# Mutating a minibinder against a Brucellaceae head-tail connector protein

The target was a head-tail connector protein from Brucellaceae.

Target sequence: MLLPVRTQAPAETPVSLDEARQHLIVSGFTDDDAQITRFVQAATDHLERTLNMSLVTQTWKQSFCSFDSFLRLRNGPVASVVSVKYFDADNVEKTVPAASYKTLDYTCGTSVTLTYGNSWPATVARADAVTIEYTAGVPADEVPASLKAAILMHVGLMYSYRGDPEGPRIDSNPAYEALIWPFRRPKV

Starting binder sequence: SKEEKKKKYEEEMKKYEEKLKEKGLDDLPKIVEEAFPALLEFVMSLPEDDDSADEYVNSFFSFFFH

Backbone model:
Amino acid sequence: MLLPVRTQAPAETPVSLDEARQHLIVSGFTDDDAQITRFVQAATDHLERTLNMSLVTQTWKQSFCSFDSFLRLRNGPVASVVSVKYFDADNVEKTVPAASYKTLDYTCGTSVTLTYGNSWPATVARADAVTIEYTAGVPADEVPASLKAAILMHVGLMYSYRGDPEGPRIDSNPAYEALIWPFRRPKV
Amino acid sequence: SKEEKKKKYEEEMKKYEEKLKEKGLDDLPKIVEEAFPALLEFVMSLPEDDDSADEYVNSFFSFFFH
């Protein structure tokens, strides 16, 4: 099973520079804006990896060695499927018609499956015989407030300890864990 | 009781909000205000070890209210 690859980064962060600056009580001082912007991005990336989620809408490709009854997509919540592509028995890349499949949302994630009366085409034996391109995440203003607060906490920690490689780690902070807990999904 | 602890934490949140207003800092980010109920939900799901509950909530208050 191949790891998903992000093909388009989100257009914005869940927490804006202005929101981060307000939290850090640095309004009116812009000398650290580039560093705070990098901290917001780093805190966002950390949270996305911790939760195996896409926060703000972004695009992924996920490959499979074959079609199956259900093709599970990672890094949800899935917003839409852009395409389902495959290599046929002659190793020629083809696209499955969009009308042939649909998404189903399970408690463990979103799967791509066939619509009634259709079948998956034959594929060549390849590790990447099937590739699904999809969008995952939500608009920035729809990201849950508890996750935005977690990002703010992480930014604040990095800002306070920006010159100290031995500084405290966000993963051990009780409030951080409490804020992200409802969104944790165990990796299987 | 867990319900009594929840009311205690809600009252503490109101006190912090009032302190910010008295200092003219009444622009508490909406993010923090909306995140507090999620924190409470987690704390209320913990075992009846009340010492752990205080640690989570006090960490939140210390971080966002100076």

All structures and outcomes described here were computed predictions, and none was tested by experiment.

## The nonpolar faces of the second and third helices

Round 1 examined Glu34Leu+Ala35Tyr, and the result was a large predicted loss of binding relative to the starting design. Both positions lay on the binder's second helix. Glu34 had only grazed target Ala145, while Ala35 had sat just within reach of target Ala145, Ser146, Ala149 and Leu179. The variant could not be placed reliably on the target. A tyrosine may have been too large for so close an approach, although the two mutations were not separated.

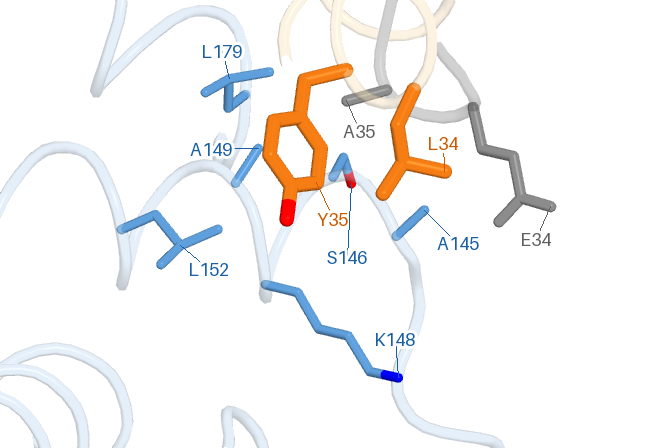
Ala35Tyr and Glu34Leu near target Ala145, Ser146, Ala149 and Leu179, with old side chains in gray, new ones in orange and target residues in blue. Throughout, dashed lines are the polar contacts of just the one model drawn; the text goes by what most predictions agree on, which may be fewer bonds.

With Ile31Leu+Phe42Leu, in round 2, the prediction was that binding would be severely compromised. Binder Ile31 had nestled among target Glu19, Lys148, Ala149 and Leu152, and binder Phe42, farther along the same helix, had rested against target Ala178 and Trp181. No dependable binding mode emerged for the variant. Both mutations preserved nonpolar character, which suggested that shape mattered at one or both sites.

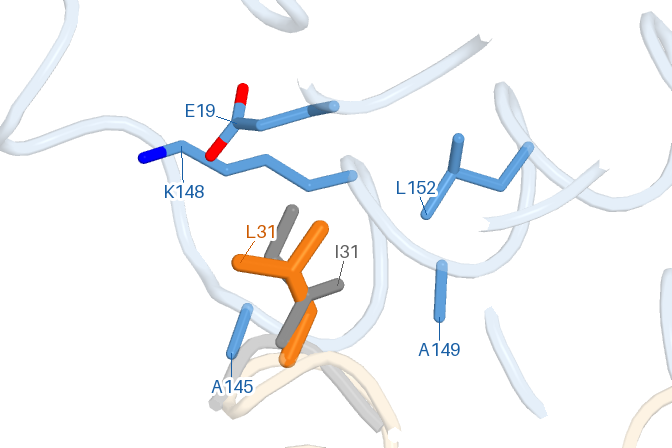
Ile31Leu among target Glu19, Lys148, Ala149 and Leu152.

Round 3 introduced Glu34Trp, and its computed effect on binding was strongly unfavorable. The glutamate's only contact had been a marginal one with target Ala145, yet with tryptophan the complex had no well-defined arrangement. So slight a contact did not explain the loss; perhaps this edge of the interface suited a flexible, charged side chain.

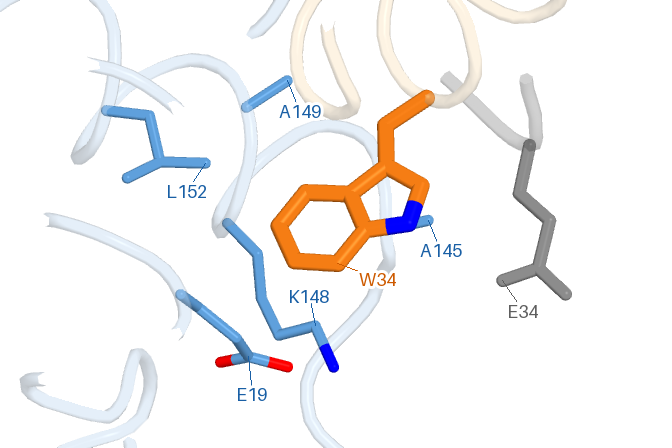
Glu34Trp shown with target Ala145, Lys148 and Ala149.

In round 4, with Phe60Leu+Phe63Pro on the third helix, the modelled interaction suffered badly. Binder Phe60 had leaned on target Leu179, and binder Phe63 had covered target His23, Met153 and Gly156. The variant's position on the target was too uncertain to assign new contacts. Two aromatic rings were gone, and proline lacks the amide hydrogen used in helical hydrogen bonding, so either lost packing or a distorted backbone could have contributed.

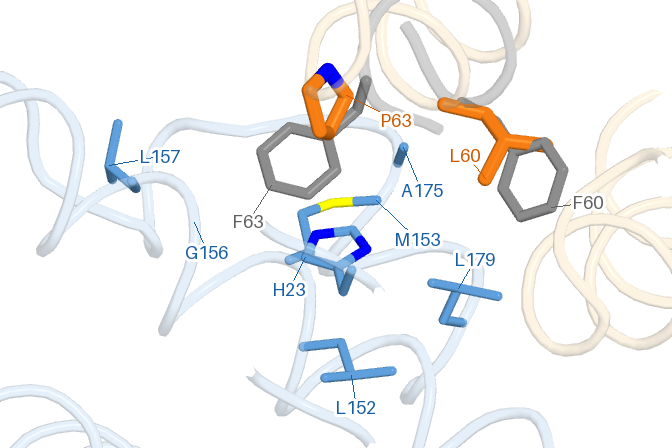
Phe60Leu and Phe63Pro with target His23, Met153, Gly156 and Leu179.

Round 5 took Phe42Leu on its own, and the outcome was a large loss in predicted binding. Leucine still reached target Ala178 and Trp181, but binder Phe60 lost its contact with target Leu179. This half of the round 2 pair was therefore enough to do harm. The flat phenyl ring probably fitted beside the target's tryptophan in a way that also helped seat the third helix.

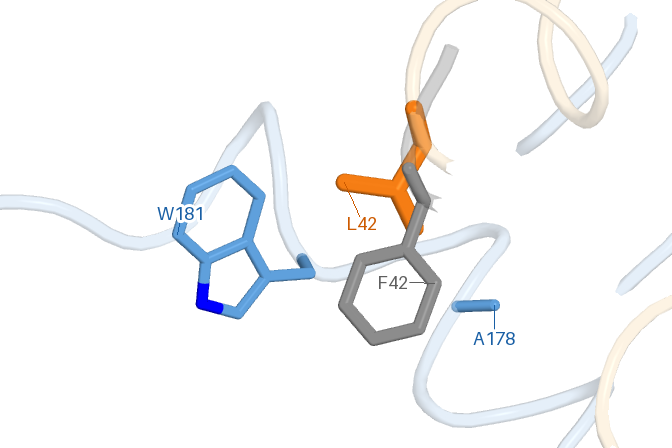
Phe42Leu beside target Ala178 and Trp181.

Round 6 put Leu39Glu on the binder's second helix, and expected binding went sharply down against the parent sequence. The leucine had lightly brushed target Ala178 and Leu179, whereas the glutamate variant found no convincing placement. A carboxylate is costly to strip of water, and these nonpolar neighbors probably offered it nothing in return.

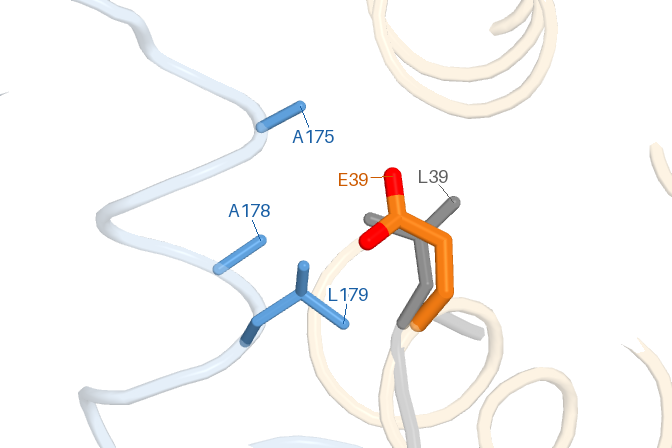
Leu39Glu near target Ala175, Ala178 and Leu179.

Ala35Leu+Ser59Asp was examined in round 7, with a heavy predicted loss of binding as the result. Binder Ala35 had faced the target helix bearing Ala145 and Ala149, while binder Ser59 had hydrogen-bonded to target Asn173 and touched target Pro174. No reliable complex was obtained. Crowding at position 35 would fit both this round and the first, but aspartate also lacked serine's hydroxyl, and the cause remained unresolved.

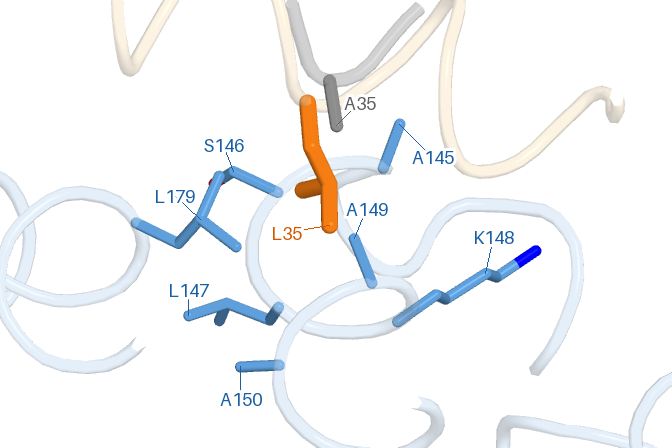
Ala35Leu, with the variant laid onto the parent sequence's pose, near target Ala145, Ser146, Ala149 and Leu179.

## The start of the second helix and target Gln22

If Tyr16Lys+Asp27Leu were made, round 8 predicted, binding would improve. Binder position 16, on the first helix, made no consistent contact with the target as either residue. At binder position 27, leucine kept the backbone hydrogen bond that aspartate had made to target Gln22 and also packed against that glutamine. Elsewhere, binder Pro29 gained a contact with target His23, and binder Phe63 lost one with target Gly156.

The added nonpolar packing made Asp27Leu a plausible contributor, but neither mutation was tried alone. Both were carried forward into the new parent sequence.

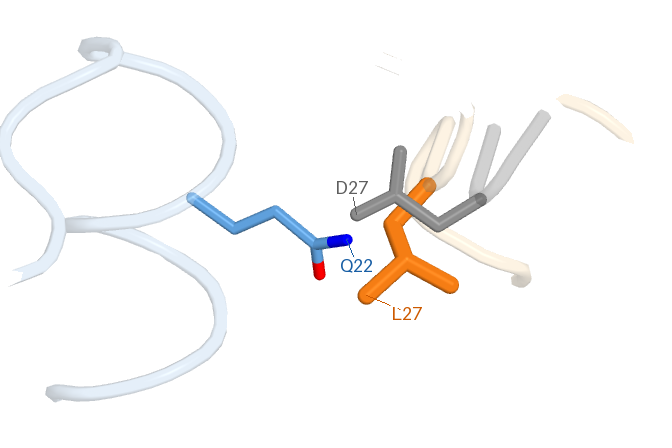
Asp27Leu beside target Gln22.

Round 9 brought Pro29Leu, whose effect on predicted binding was strongly favorable. The proline had lain against target Gln22 and His23, while the leucine made no lasting contact at all. The gains appeared in its neighbors: binder Leu25 now packed against target Gln22, binder Asp26 formed a backbone hydrogen bond with the same glutamine, and binder Leu27 reached target Asp18.

Proline restricts the backbone, so removing it probably let the first turn of the helix and the preceding loop settle more closely around the glutamine. Pro29Leu joined the parent sequence.

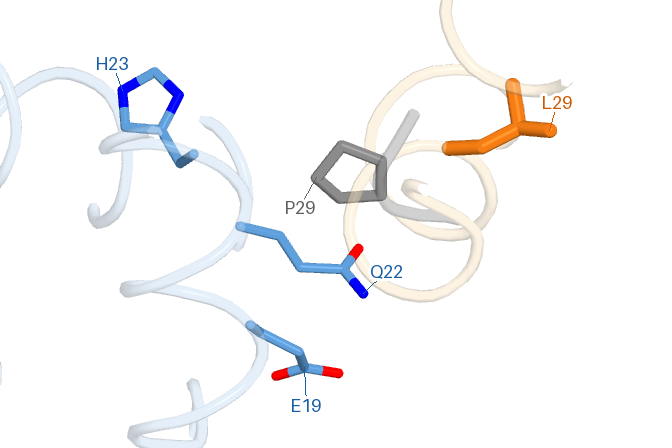
Pro29Leu shown with target Glu19, Gln22 and His23.

## The third helix's aromatic residues and the Gln22 patch

With Leu25Glu+Phe63Tyr, in round 10, the computed interaction suffered greatly. Glutamate in the binder's loop still lay against target Gln22, as leucine had. At binder position 63, tyrosine retained the contact with target Met153 and hydrogen-bonded to target Asn173, which phenylalanine had simply touched. The contacts gave no clear reason for the loss. Partly burying a new charge or hydroxyl may have cost more than the hydrogen bond returned.

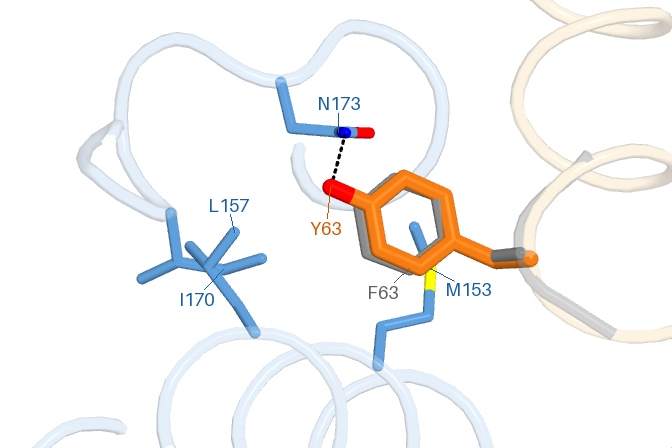
Phe63Tyr among target Met153, Leu157, Ile170 and Asn173.

The outcome of Phe60Ile, in round 11, was a steep fall in expected binding. Isoleucine kept the ring's contact with target Leu179 and added target Ala175, and binder Ala35 came against target Ser146. However, target Asn173 lost both its hydrogen bond to binder Ser59 and its packing with binder Phe63. A shorter, beta-branched side chain, less comfortable in a helix, may have changed how the third helix sat.

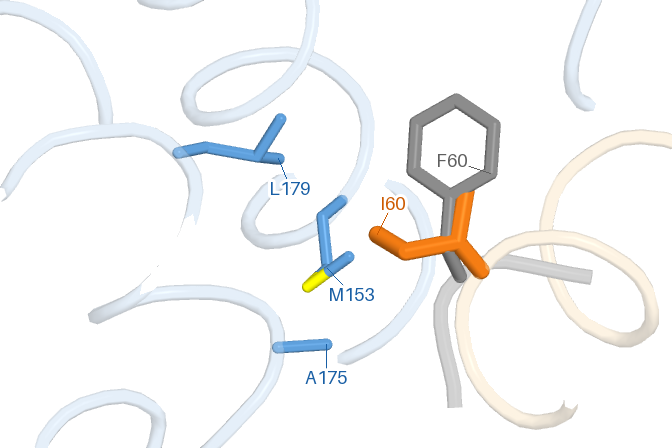
Phe60Ile near target Met153, Ala175 and Leu179.

Round 12 placed Leu27Ser+Phe63Trp on the binder, and predicted binding went down relative to the parent sequence. Serine preserved the backbone hydrogen bond to target Gln22 and formed a hydrogen bond with target Asp18, but gave up leucine's packing across target Asp18, Glu19 and Gln22. Tryptophan stayed on target Met153 and exchanged target Asn173 for Gly156 and Leu157. The missing leucine surface could have been responsible, as could the bulkier ring.

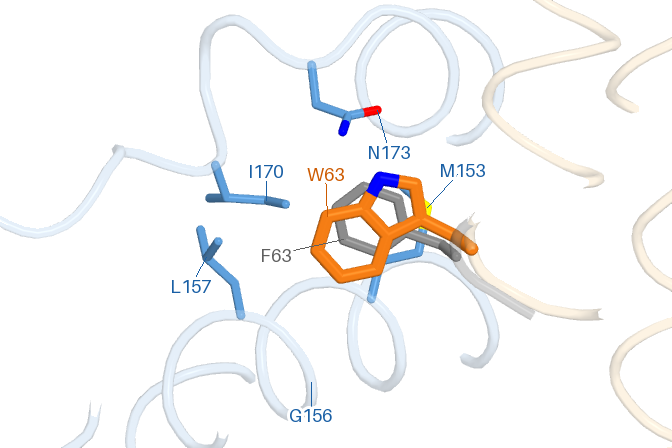
Phe63Trp with target Met153, Gly156, Leu157 and Asn173.

Round 13 examined Phe63His, and predicted binding came out about level with the parent sequence. Histidine held the contact with target Met153 and let go of target Asn173. That second contact thus seemed dispensable, and a smaller, more polar ring appeared adequate here. With no clear gain, the mutation was not kept.

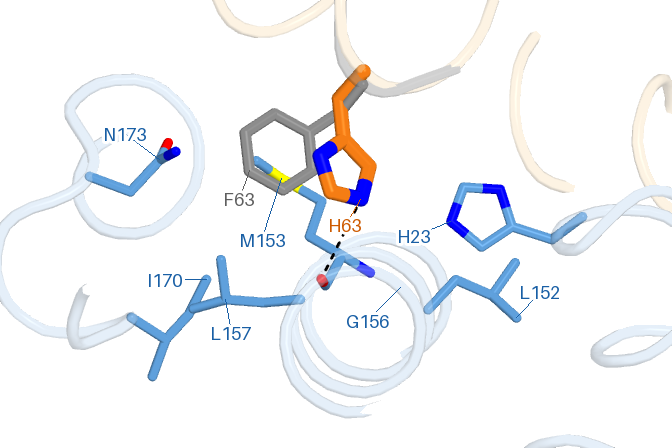
Phe63His shown with target His23, Met153, Leu157 and Asn173.

## Along the second helix

With Leu28Tyr+Phe42Trp, in round 14, binding was expected to be badly compromised. Tyrosine kept leucine's backbone hydrogen bond to target Gln22 and its packing with target Gln22 and His23, adding a hydrogen bond to that histidine and a contact with target Leu152. Tryptophan, like phenylalanine, met target Ala178 and Trp181, and binder Leu39 gained packing with target Ala178 and Leu179.

Against this, binder Asp26 lost its backbone hydrogen bond to target Gln22, and binder Leu27 came away from target Asp18 and Glu19. One or both larger side chains may have pried apart the arrangement gained in round 9.

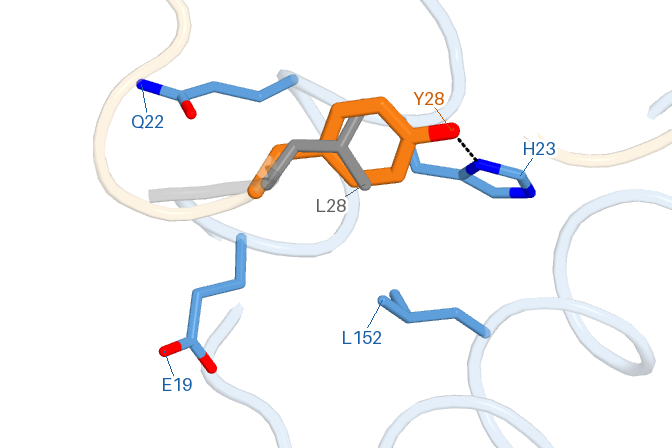
Leu28Tyr among target Glu19, Gln22, His23 and Leu152.

Round 15 applied Glu34Trp to the current parent sequence, and its modelled effect on binding was strongly unfavorable. This time the tryptophan packed against target Ala145, which glutamate had only skimmed, but binder Ala35 lost its own contact with that alanine. The indole may have held the two helices apart. The mutation had now fared poorly in two different backgrounds.

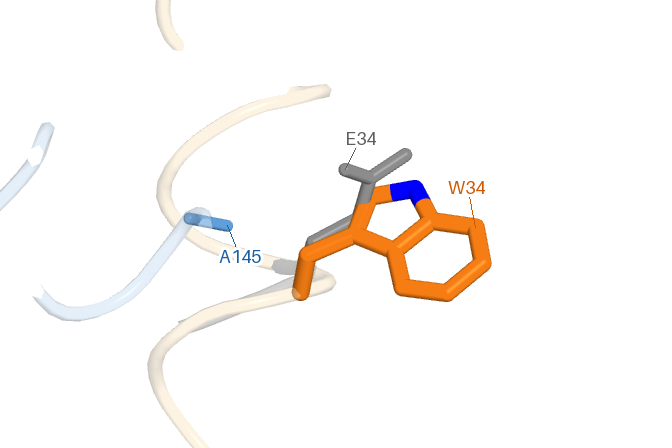
Glu34Trp beside target Ala145.

## The interface as a whole

The best design was the one from round 9, carrying Tyr16Lys+Asp27Leu+Pro29Leu. It was predicted to bind far better than the starting design, and its interface was modelled with confidence.

Final binder sequence: SKEEKKKKYEEEMKKKEEKLKEKGLDLLLKIVEEAFPALLEFVMSLPEDDDSADEYVNSFFSFFFH

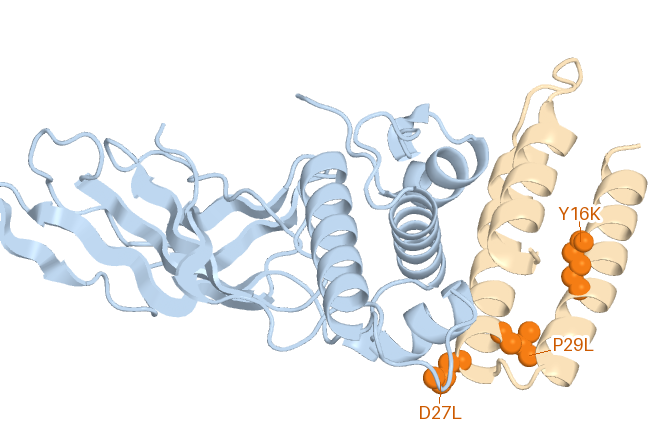
The final complex, with the target in pale blue, the binder in pale orange and side chains that differ from the start as orange spheres.

The predictions favored a binder that gathered residues 25 to 28 around target Gln22, combining backbone hydrogen bonds with leucine packing at 25, 27 and 28, and that had leucine rather than proline at 29. The rest of the interface was largely nonpolar. Binder Ile31 and Phe64 met target Ala149 and Leu152, while binder Glu55, Tyr56 and Ser59 surrounded target Pro174, with the serine hydrogen-bonded to target Asn173; none of these was mutated alone. Single mutations supported phenylalanine at binder position 42, against target Ala178 and Trp181, and at 60, against target Leu179. Binder position 63 accepted either phenylalanine or histidine against target Met153.

The predictions argued against smaller aliphatic replacements at binder positions 42 and 60, a negative charge at 39, tryptophan at 34 and, less certainly, bulk at 35. Extra contacts or hydrogen bonds were not enough on their own: the favored design kept its nonpolar fit along both helices together with its close hold on target Gln22.